Side-chain replacements in a minibinder for an HNH endonuclease domain

The starting design is a 79-residue minibinder that lays two helices against a mostly helical surface of its target, an HNH endonuclease domain protein from Peptoniphilus.

Target sequence: MLKKLCKCGKAIPITDKMCKDCMSKYHKSYDKYSRDNHSVYTDKRWSVVKDVCKSKANGIDLWIYYKTGKIVEGRLAHHIIEVADDLSRAYDVINLFWLTDRSHQEIHALYNRDEDTKKKTQQLLFEINKNGTGVGQKVLGEVSKTSARLFSRENARN

Starting binder sequence: NVDPDSPEGKEMKMEMILKMLEPLDQNMASGMSMYVNLNQFYMKTEDKKEKKEADKMLDEIADSYSKLKKIEKELDDLL

Here is the predicted structure of the unmutated complex.
């Protein structure tokens, strides 16, 4: 059986990537990382901050609006500073940006390009968010929600 | 004693559900405002005791909000 050396120096079959000890350390690190990210998205705080993020953007993908002037409905909240990089900002509304799936993919491509591009992209997203309206009575839109429900019901009957 | 399937019966059901939704929407809006304001305090405070208490209160607000949101969905589904 052909053998090679693991990074730690143990002899392993050539078909293996690492020894059992190194694999265990890898799995422990990966499991913690995956748990931290999953916990944020299932946390009840996420439900609140996601709704605040959508409300501040009026449901609009502001990345598309900034670039093109077009009004397109967003679908998800993006962490400007990623959860893996800073868990303490995971529920901070100013660190969230309302996007379409396509804009989200574009922004991740910019993040992966290089560190300078990532930081410039993050700075731009924070600047766009600074136009925020606050969380006052207007953000809550009580009359607008009732009117939207009545409008939707009427159109469904027709 | 209105036929629930008539136009009049359907309108009455809708009005009742909207009346139940109105205070729920107000409470959810208040929850969002409280969360944002308390989170700003949480992020700025350097006192460890105050930070722990704010963190606990943020969880309580989020828990209450989640329950209201489930009720909102159930009522919306009846419209």
């Amino acid at each position: 059986m052909l053998k090679k050396l693991c990074k730690c120096g143990k002899a392993i079959p050539i078909t293996d990537k690492m020894c059992k000890d190194c694999m265990s350390k890898y799995h422990k690190s990966y499991d913690k990382y995956s748990r931290d990210n999953h916990s944020v998205y299932t946390d009840k705080r996420w439900s609140v901050v996601k709704d605040v993020c959508k409300s501040k953007a009026n449901g609009i993908d502001l990345w598309i609006y900034y670039k093109t002037g077009k009004i397109v409905e967003g679908r998800l909240a993006h962490h400007i500073i990623e959860v893996a990089d800073d868990l303490s900002r995971a529920y901070d509304v100013i660190n969230l940006f309302w996007l379409t799936d396509r804009s989200h993919q574009e922004i991740h491509a910019l993040y992966n390009r290089d560190e300078d591009t990532k930081k410039k992209t993050q700075q731009l997203l924070f600047e766009i968010n600074k136009n925020g309206t606050g969380v006052g009575q207007k953000v809550l839109g009580e009359v607008s929600k009732t009117s939207a429900r009545l409008f939707s019901r009427e159109n469904a009957r027709n | 004693n209105v036929d629930p399937d008539s136009p009049e019966g359907k309108e009455m059901k809708m009005e009742m559900i909207l009346k139940m939704l109105e205070p729920l929407d107000q409470n959810m809006a208040s929850g969002m405002s409280m969360y944002v304001n308390l989170n700003q305090f949480y992020m700025k405070t350097e006192d460890k005791k105050e930070k722990k208490e704010a963190d606990k209160m943020l969880d309580e607000i989020a828990d209450s909000y989640s329950k209201l949101k489930k009720i909102e969905k159930e009522l919306d589904d009846l419209l």

Binder Met32, Tyr35, Val36 and Tyr65 cover a patch formed by the target's Val48, Val49, Asp51 and Val52. To one side, binder Asp55, Asp59 and Asp63 meet the positive charges of target Lys44 and Arg45. To the other, a mix of acidic and nonpolar binder side chains faces target Lys145, Arg149, Leu150 and Arg153.

All structures and rankings here come from computation, with no affinity measured. Each trial makes one replacement in the parent sequence, meaning the best binder so far, and is compared with it.

The first trial, M32A, ranks higher than the starting design. The methionine in the binder's first helix rests against target Asp51 and Val52, whereas alanine only grazes Val48 and Val52. Farther away, binder Asp76 gains packing against target Arg149. The long side chain may have been more than this spot comfortably holds, so trimming it could let the helices settle. Ala32 joins the parent sequence.

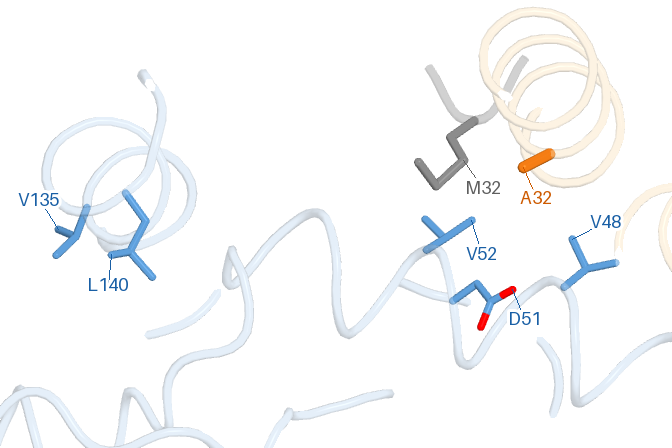
M32A beside target Val48, Asp51 and Val52, with the old side chain in gray, the new one in orange and target residues in blue. Dashes in these pictures mark polar contacts in a single prediction; a bond that most other predictions lack is treated as absent in the text.

M14E, also in the first helix, leaves the ranking about where it was. Methionine lies against target Leu150 and Arg153. Glutamate gives up the leucine but adds a salt bridge to the arginine, while binder Leu79 loses its packing against target Arg149. The new charge pair seems to offset the lost nonpolar contact, and the parent sequence keeps Met14.

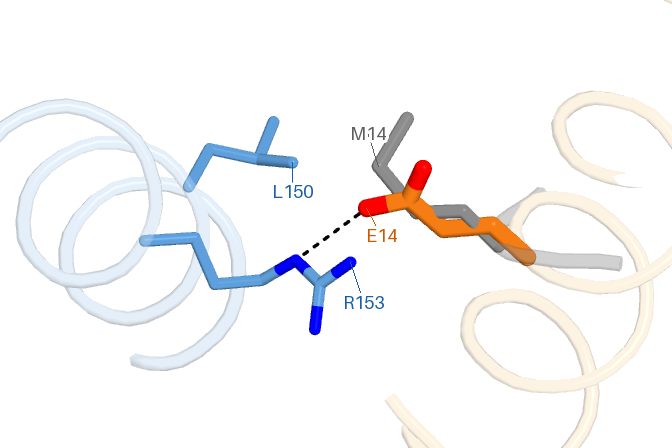
M14E with target Leu150 and Arg153.

With D59T, in the second helix, the design ranks lower. Aspartate forms a salt bridge with target Arg45, and threonine reaches the same residue with a hydrogen bond. A neutral hydroxyl is probably a poorer partner than a carboxylate for this positively charged group.

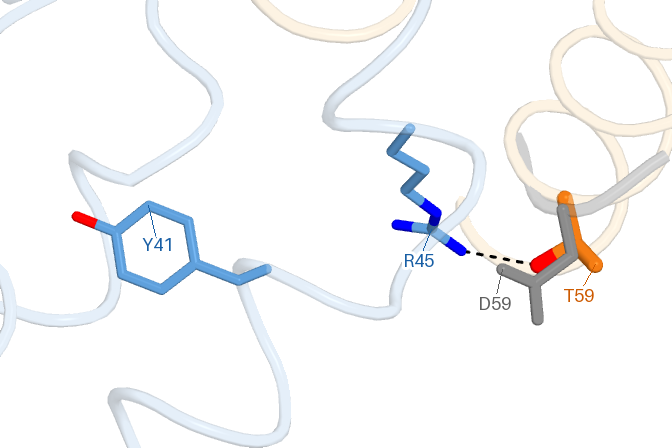
D59T with target Tyr41 and Arg45.

L79E changes the binder's C-terminal residue and makes it less likely to bind, by the model. Leucine leans on target Arg149 and makes a backbone hydrogen bond with Arg153, but glutamate finds no lasting partner. Binder Asp25, Glu72 and Asp76 also lose contacts with target Lys145 or Arg149. The leucine may help seat this end of the binder, and an acid placed near arginines does not necessarily pair with them.

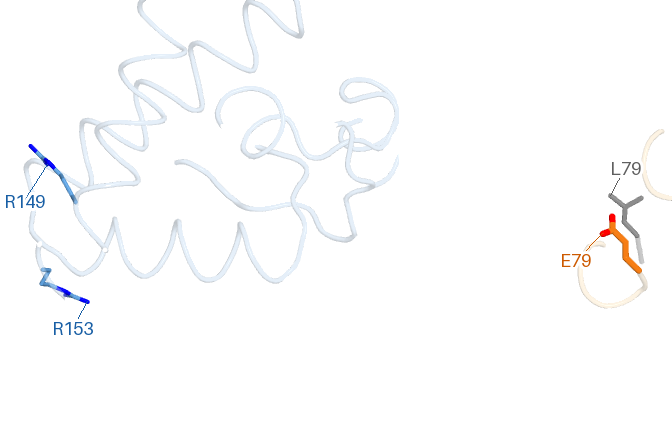
L79E with target Arg149 and Arg153.

Next comes M43R, which ranks lower. This first-helix methionine sits against Asp92 in a target loop. Arginine keeps that packing and adds both a salt bridge to Asp92 and a hydrogen bond to the backbone of target Ser88. It also brings its charge close to target Arg89. That repulsion, or the cost of drawing a polar group out of water, may outweigh the new bonds.

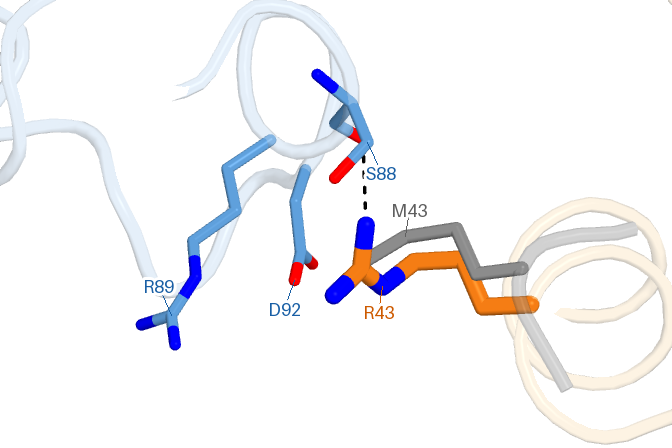
M43R with target Ser88, Arg89 and Asp92.

M43Q puts a neutral amide at the same position and also ranks below the parent sequence. Glutamine bonds to the backbone of target Ser88 but leaves Asp92, and binder Asn39 loses its hydrogen bond to the backbone of target Tyr91. Charge repulsion cannot explain this result, so the two trials together suggest that methionine's flexible, nonpolar chain suits the loop better than a polar tip.

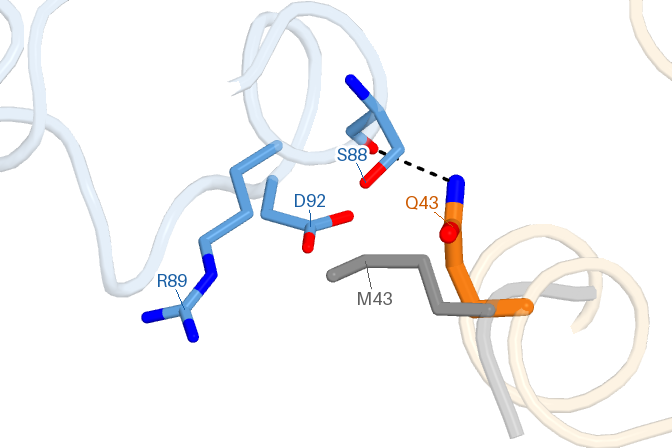
M43Q with target Ser88, Arg89 and Asp92.

D55Y, in the second helix, ranks far lower. Aspartate holds target Arg45 through a salt bridge and a backbone hydrogen bond. With tyrosine there, the model cannot place the binder reliably, so the new contacts are unknown. Losing the charge and accommodating a large ring are both plausible costs.

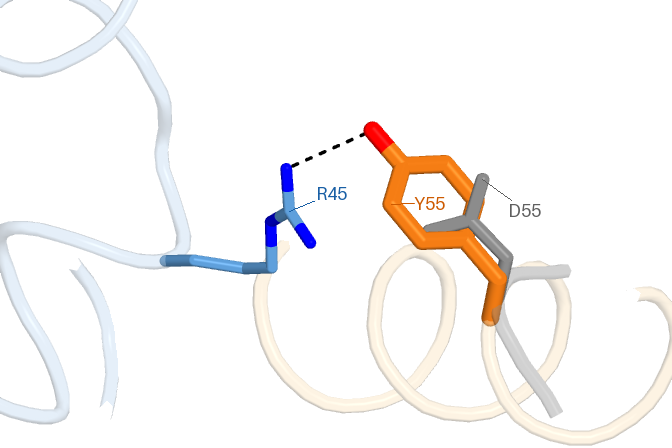
D55Y with target Arg45.

By the model, N39H is about as likely to bind as the parent sequence. This first-helix asparagine hydrogen bonds to the backbone of target Tyr91, while histidine instead lies against Tyr91 and Asp92. Elsewhere, binder Asp76 stops packing against target Arg149, and binder Leu79 loses its bond to target Arg153. The exchange appears roughly even, and Asn39 stays.

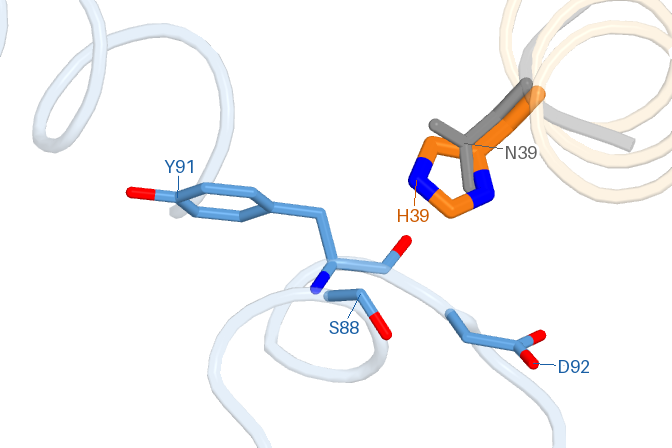
N39H with target Ser88, Tyr91 and Asp92.

K69R keeps a positive charge on the second helix and ranks lower. Lysine makes both a salt bridge to target Asp51 and a hydrogen bond to target Ser47. Arginine retains the bridge and presses against Asp51, but the bond to the serine is gone. Lysine's compact amino group may fit between these partners better than arginine's broad, flat end.

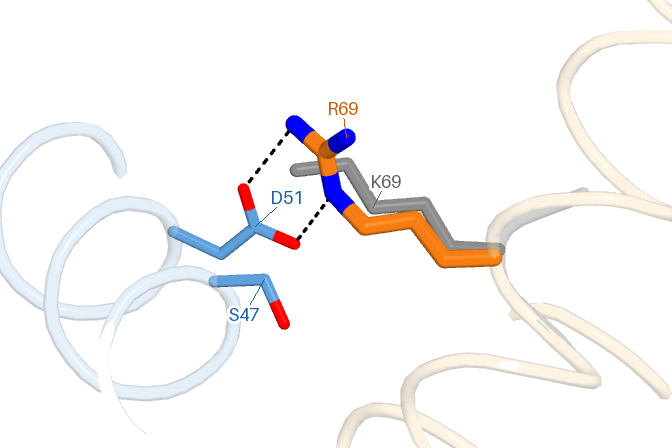
K69R with target Ser47 and Asp51.

One turn back along that helix, S66N ranks lower. Serine simply tucks against target Lys44. Asparagine trades this for hydrogen bonds to the Lys44 backbone and to target Ser47. The contacts alone do not explain the drop, though a new hydrogen bond often gains little when it replaces one made with water.

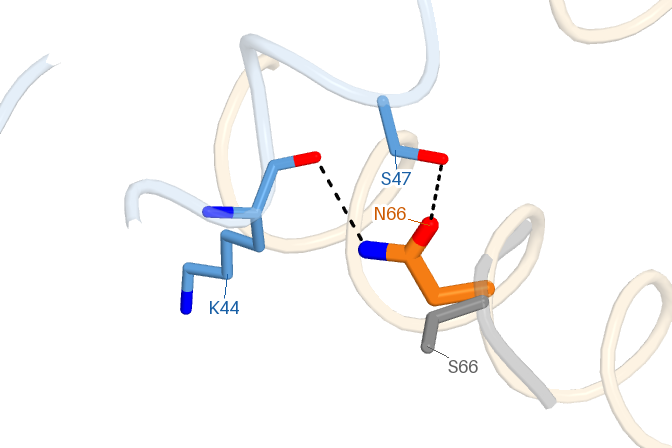
S66N with target Lys44 and Ser47.

E72D shortens an acidic side chain in the second helix, and the ranking is essentially unchanged. Glutamate forms salt bridges with target Lys145 and Arg149, whereas aspartate reaches only Arg149. Binder Asp76 also loses its packing on that arginine. The link to Lys145 looks dispensable, perhaps because binder Asp25 also pairs with it. The parent sequence retains Glu72.

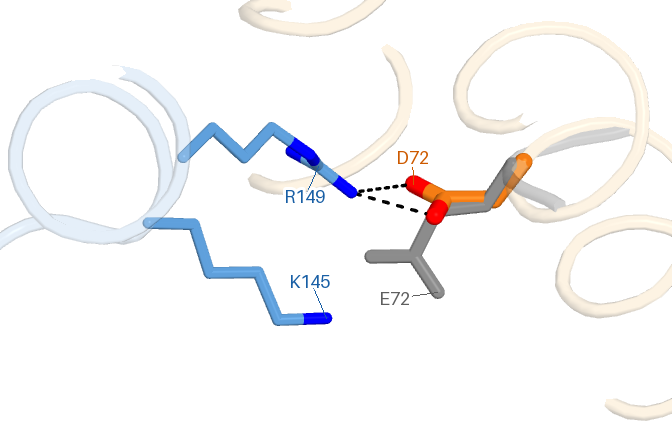
E72D with target Lys145 and Arg149.

D55L makes the design far less likely to bind, by the model. The aspartate's salt bridge and backbone hydrogen bond to target Arg45 give way to a glancing touch from leucine. Since leucine is much closer to aspartate in size than tyrosine is, the lost pairing with Arg45 is a likelier common cause than bulk.

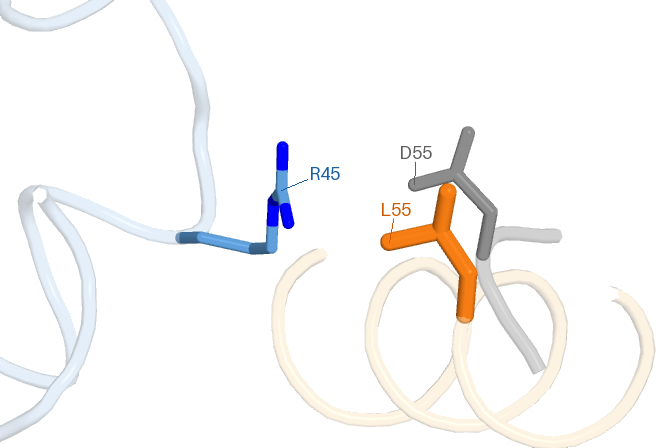
D55L with target Arg45.

Y65N ranks far lower too. From the second helix, tyrosine spreads its ring over target Val48 and Asp51 and hydrogen bonds to Asp51. Asparagine hardly reaches Val48. The salt bridge from binder Glu72 to target Lys145 disappears, as does the packing of binder Asp76 against target Arg149. The site seems to need tyrosine's reach, although this trial cannot separate the ring's contribution from the hydroxyl's.

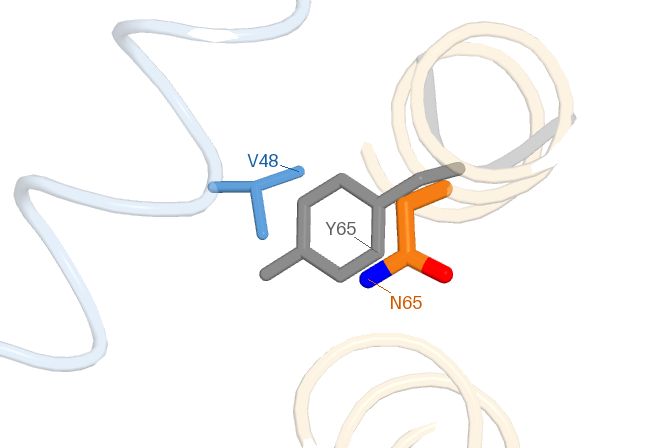
Y65N with target Val48, the old binder overlaid on the new pose.

L58A trims a nonpolar side chain in the second helix and ranks far lower. In the parent sequence the leucine only brushes target Arg45, and alanine does the same, so the contacts do not account for the result. Leucine may support the binder's own fold or position the neighboring side chains that hold the arginine.

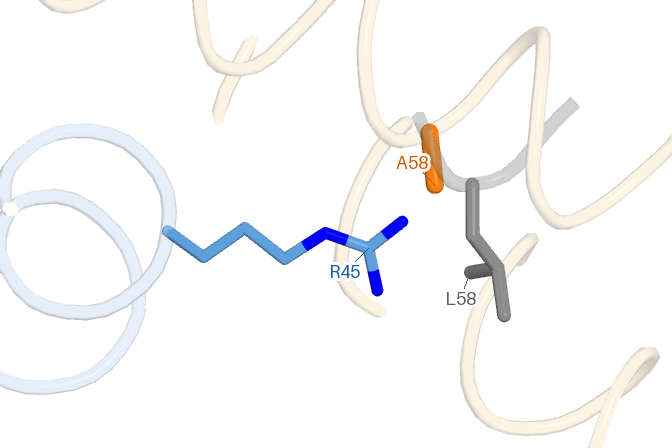
L58A with target Arg45.

With S66W, the model finds binding less likely. Tryptophan rests on target Lys44 as serine does, while binder Asp76 loses its packing against target Arg149. The much larger side chain finds no additional partner, which suggests that bulk has little to offer here.

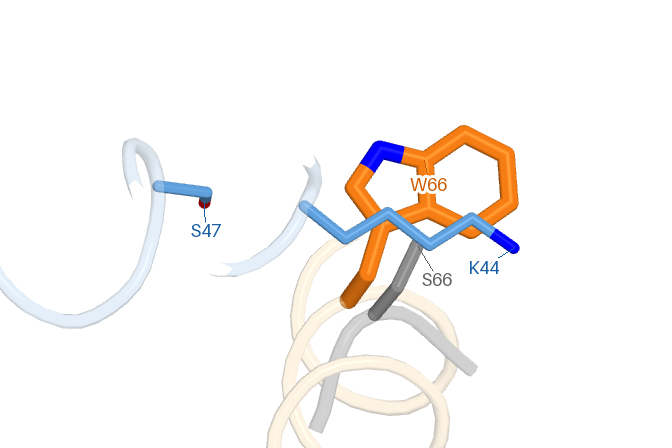
S66W with target Lys44 and Ser47.

Y35F removes a hydroxyl from a ring in the first helix and ranks higher. Tyrosine nestles among target Arg45, Val48 and Val49. Phenylalanine keeps all of these and also meets target Tyr91, although binder Asp76 again loses its packing against target Arg149. A wholly nonpolar ring probably sits more comfortably among the valines and the aromatic neighbor. Phe35 is carried forward alongside Ala32.

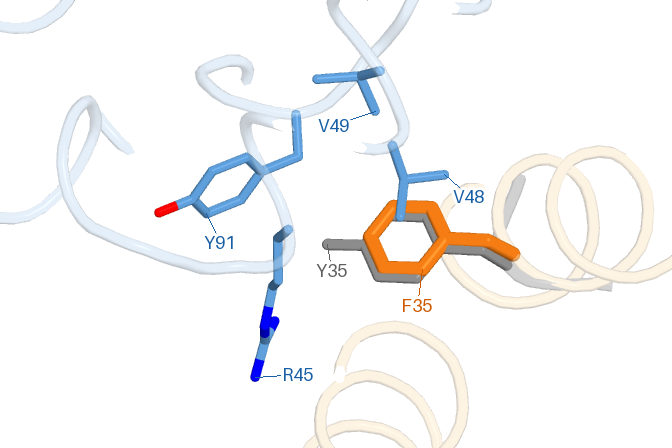
Y35F with target Arg45, Val48, Val49 and Tyr91.

Made in this new parent sequence, S66E ranks lower. Glutamate preserves serine's contact with target Lys44 and adds a hydrogen bond to target Ser47, but forms no salt bridge with the lysine. The contacts show no obvious penalty. Asparagine, tryptophan and glutamate differ in chemistry yet are all larger than serine, so size is the simplest shared explanation.

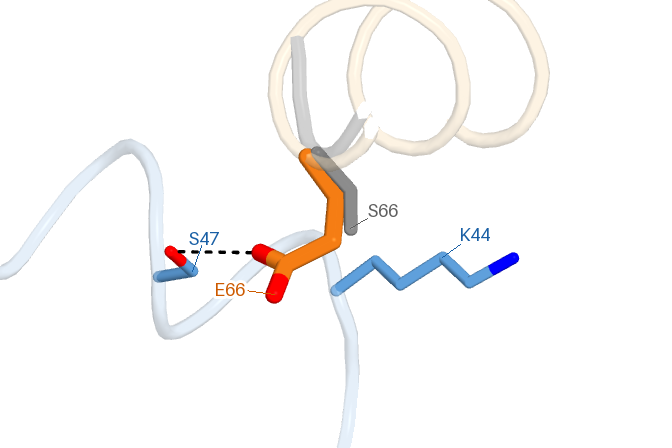
S66E with target Lys44 and Ser47.

The best design overall is M32A/Y35F, which ranks far higher than the start and has a confidently predicted interface.

Final binder sequence: NVDPDSPEGKEMKMEMILKMLEPLDQNMASGASMFVNLNQFYMKTEDKKEKKEADKMLDEIADSYSKLKKIEKELDDLL

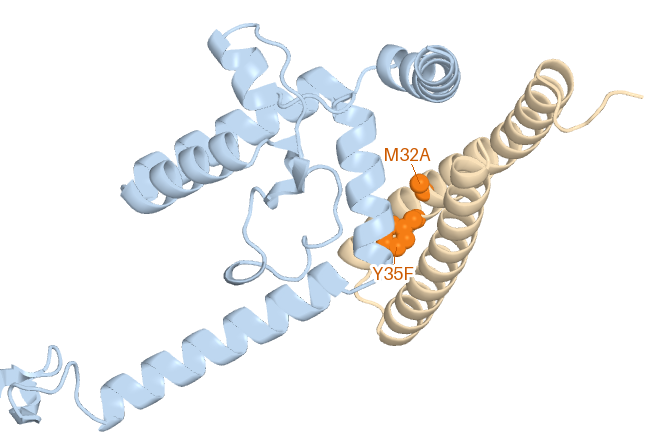
The whole final complex, with the target in pale blue, the binder in pale orange and the M32A/Y35F side chains as orange spheres.

The predictions favor a binder that covers this target's valine patch with aromatic rings and meets the flanking positive charges with well-placed acids. On the binder, that means phenylalanine at 35, tyrosine at 65 reaching target Asp51, and aspartates at 55 and 59 pairing with target Arg45. Binder Asp55, Leu58 and Tyr65 are the costliest to replace among those tried, even though the leucine makes little direct contact.

Around that core, the model prefers small binder residues at 32 and 66, methionine at 43, leucine at 79, and lysine at 69 to link target Ser47 and Asp51. Binder positions 14, 39 and 72 each tolerate the alternative tried. The predictions argue against removing the acids that face target Arg45, shrinking binder Leu58 or Tyr65, enlarging Ser66, or making Met43 or Leu79 polar, even where the replacement brings a new hydrogen bond or salt bridge.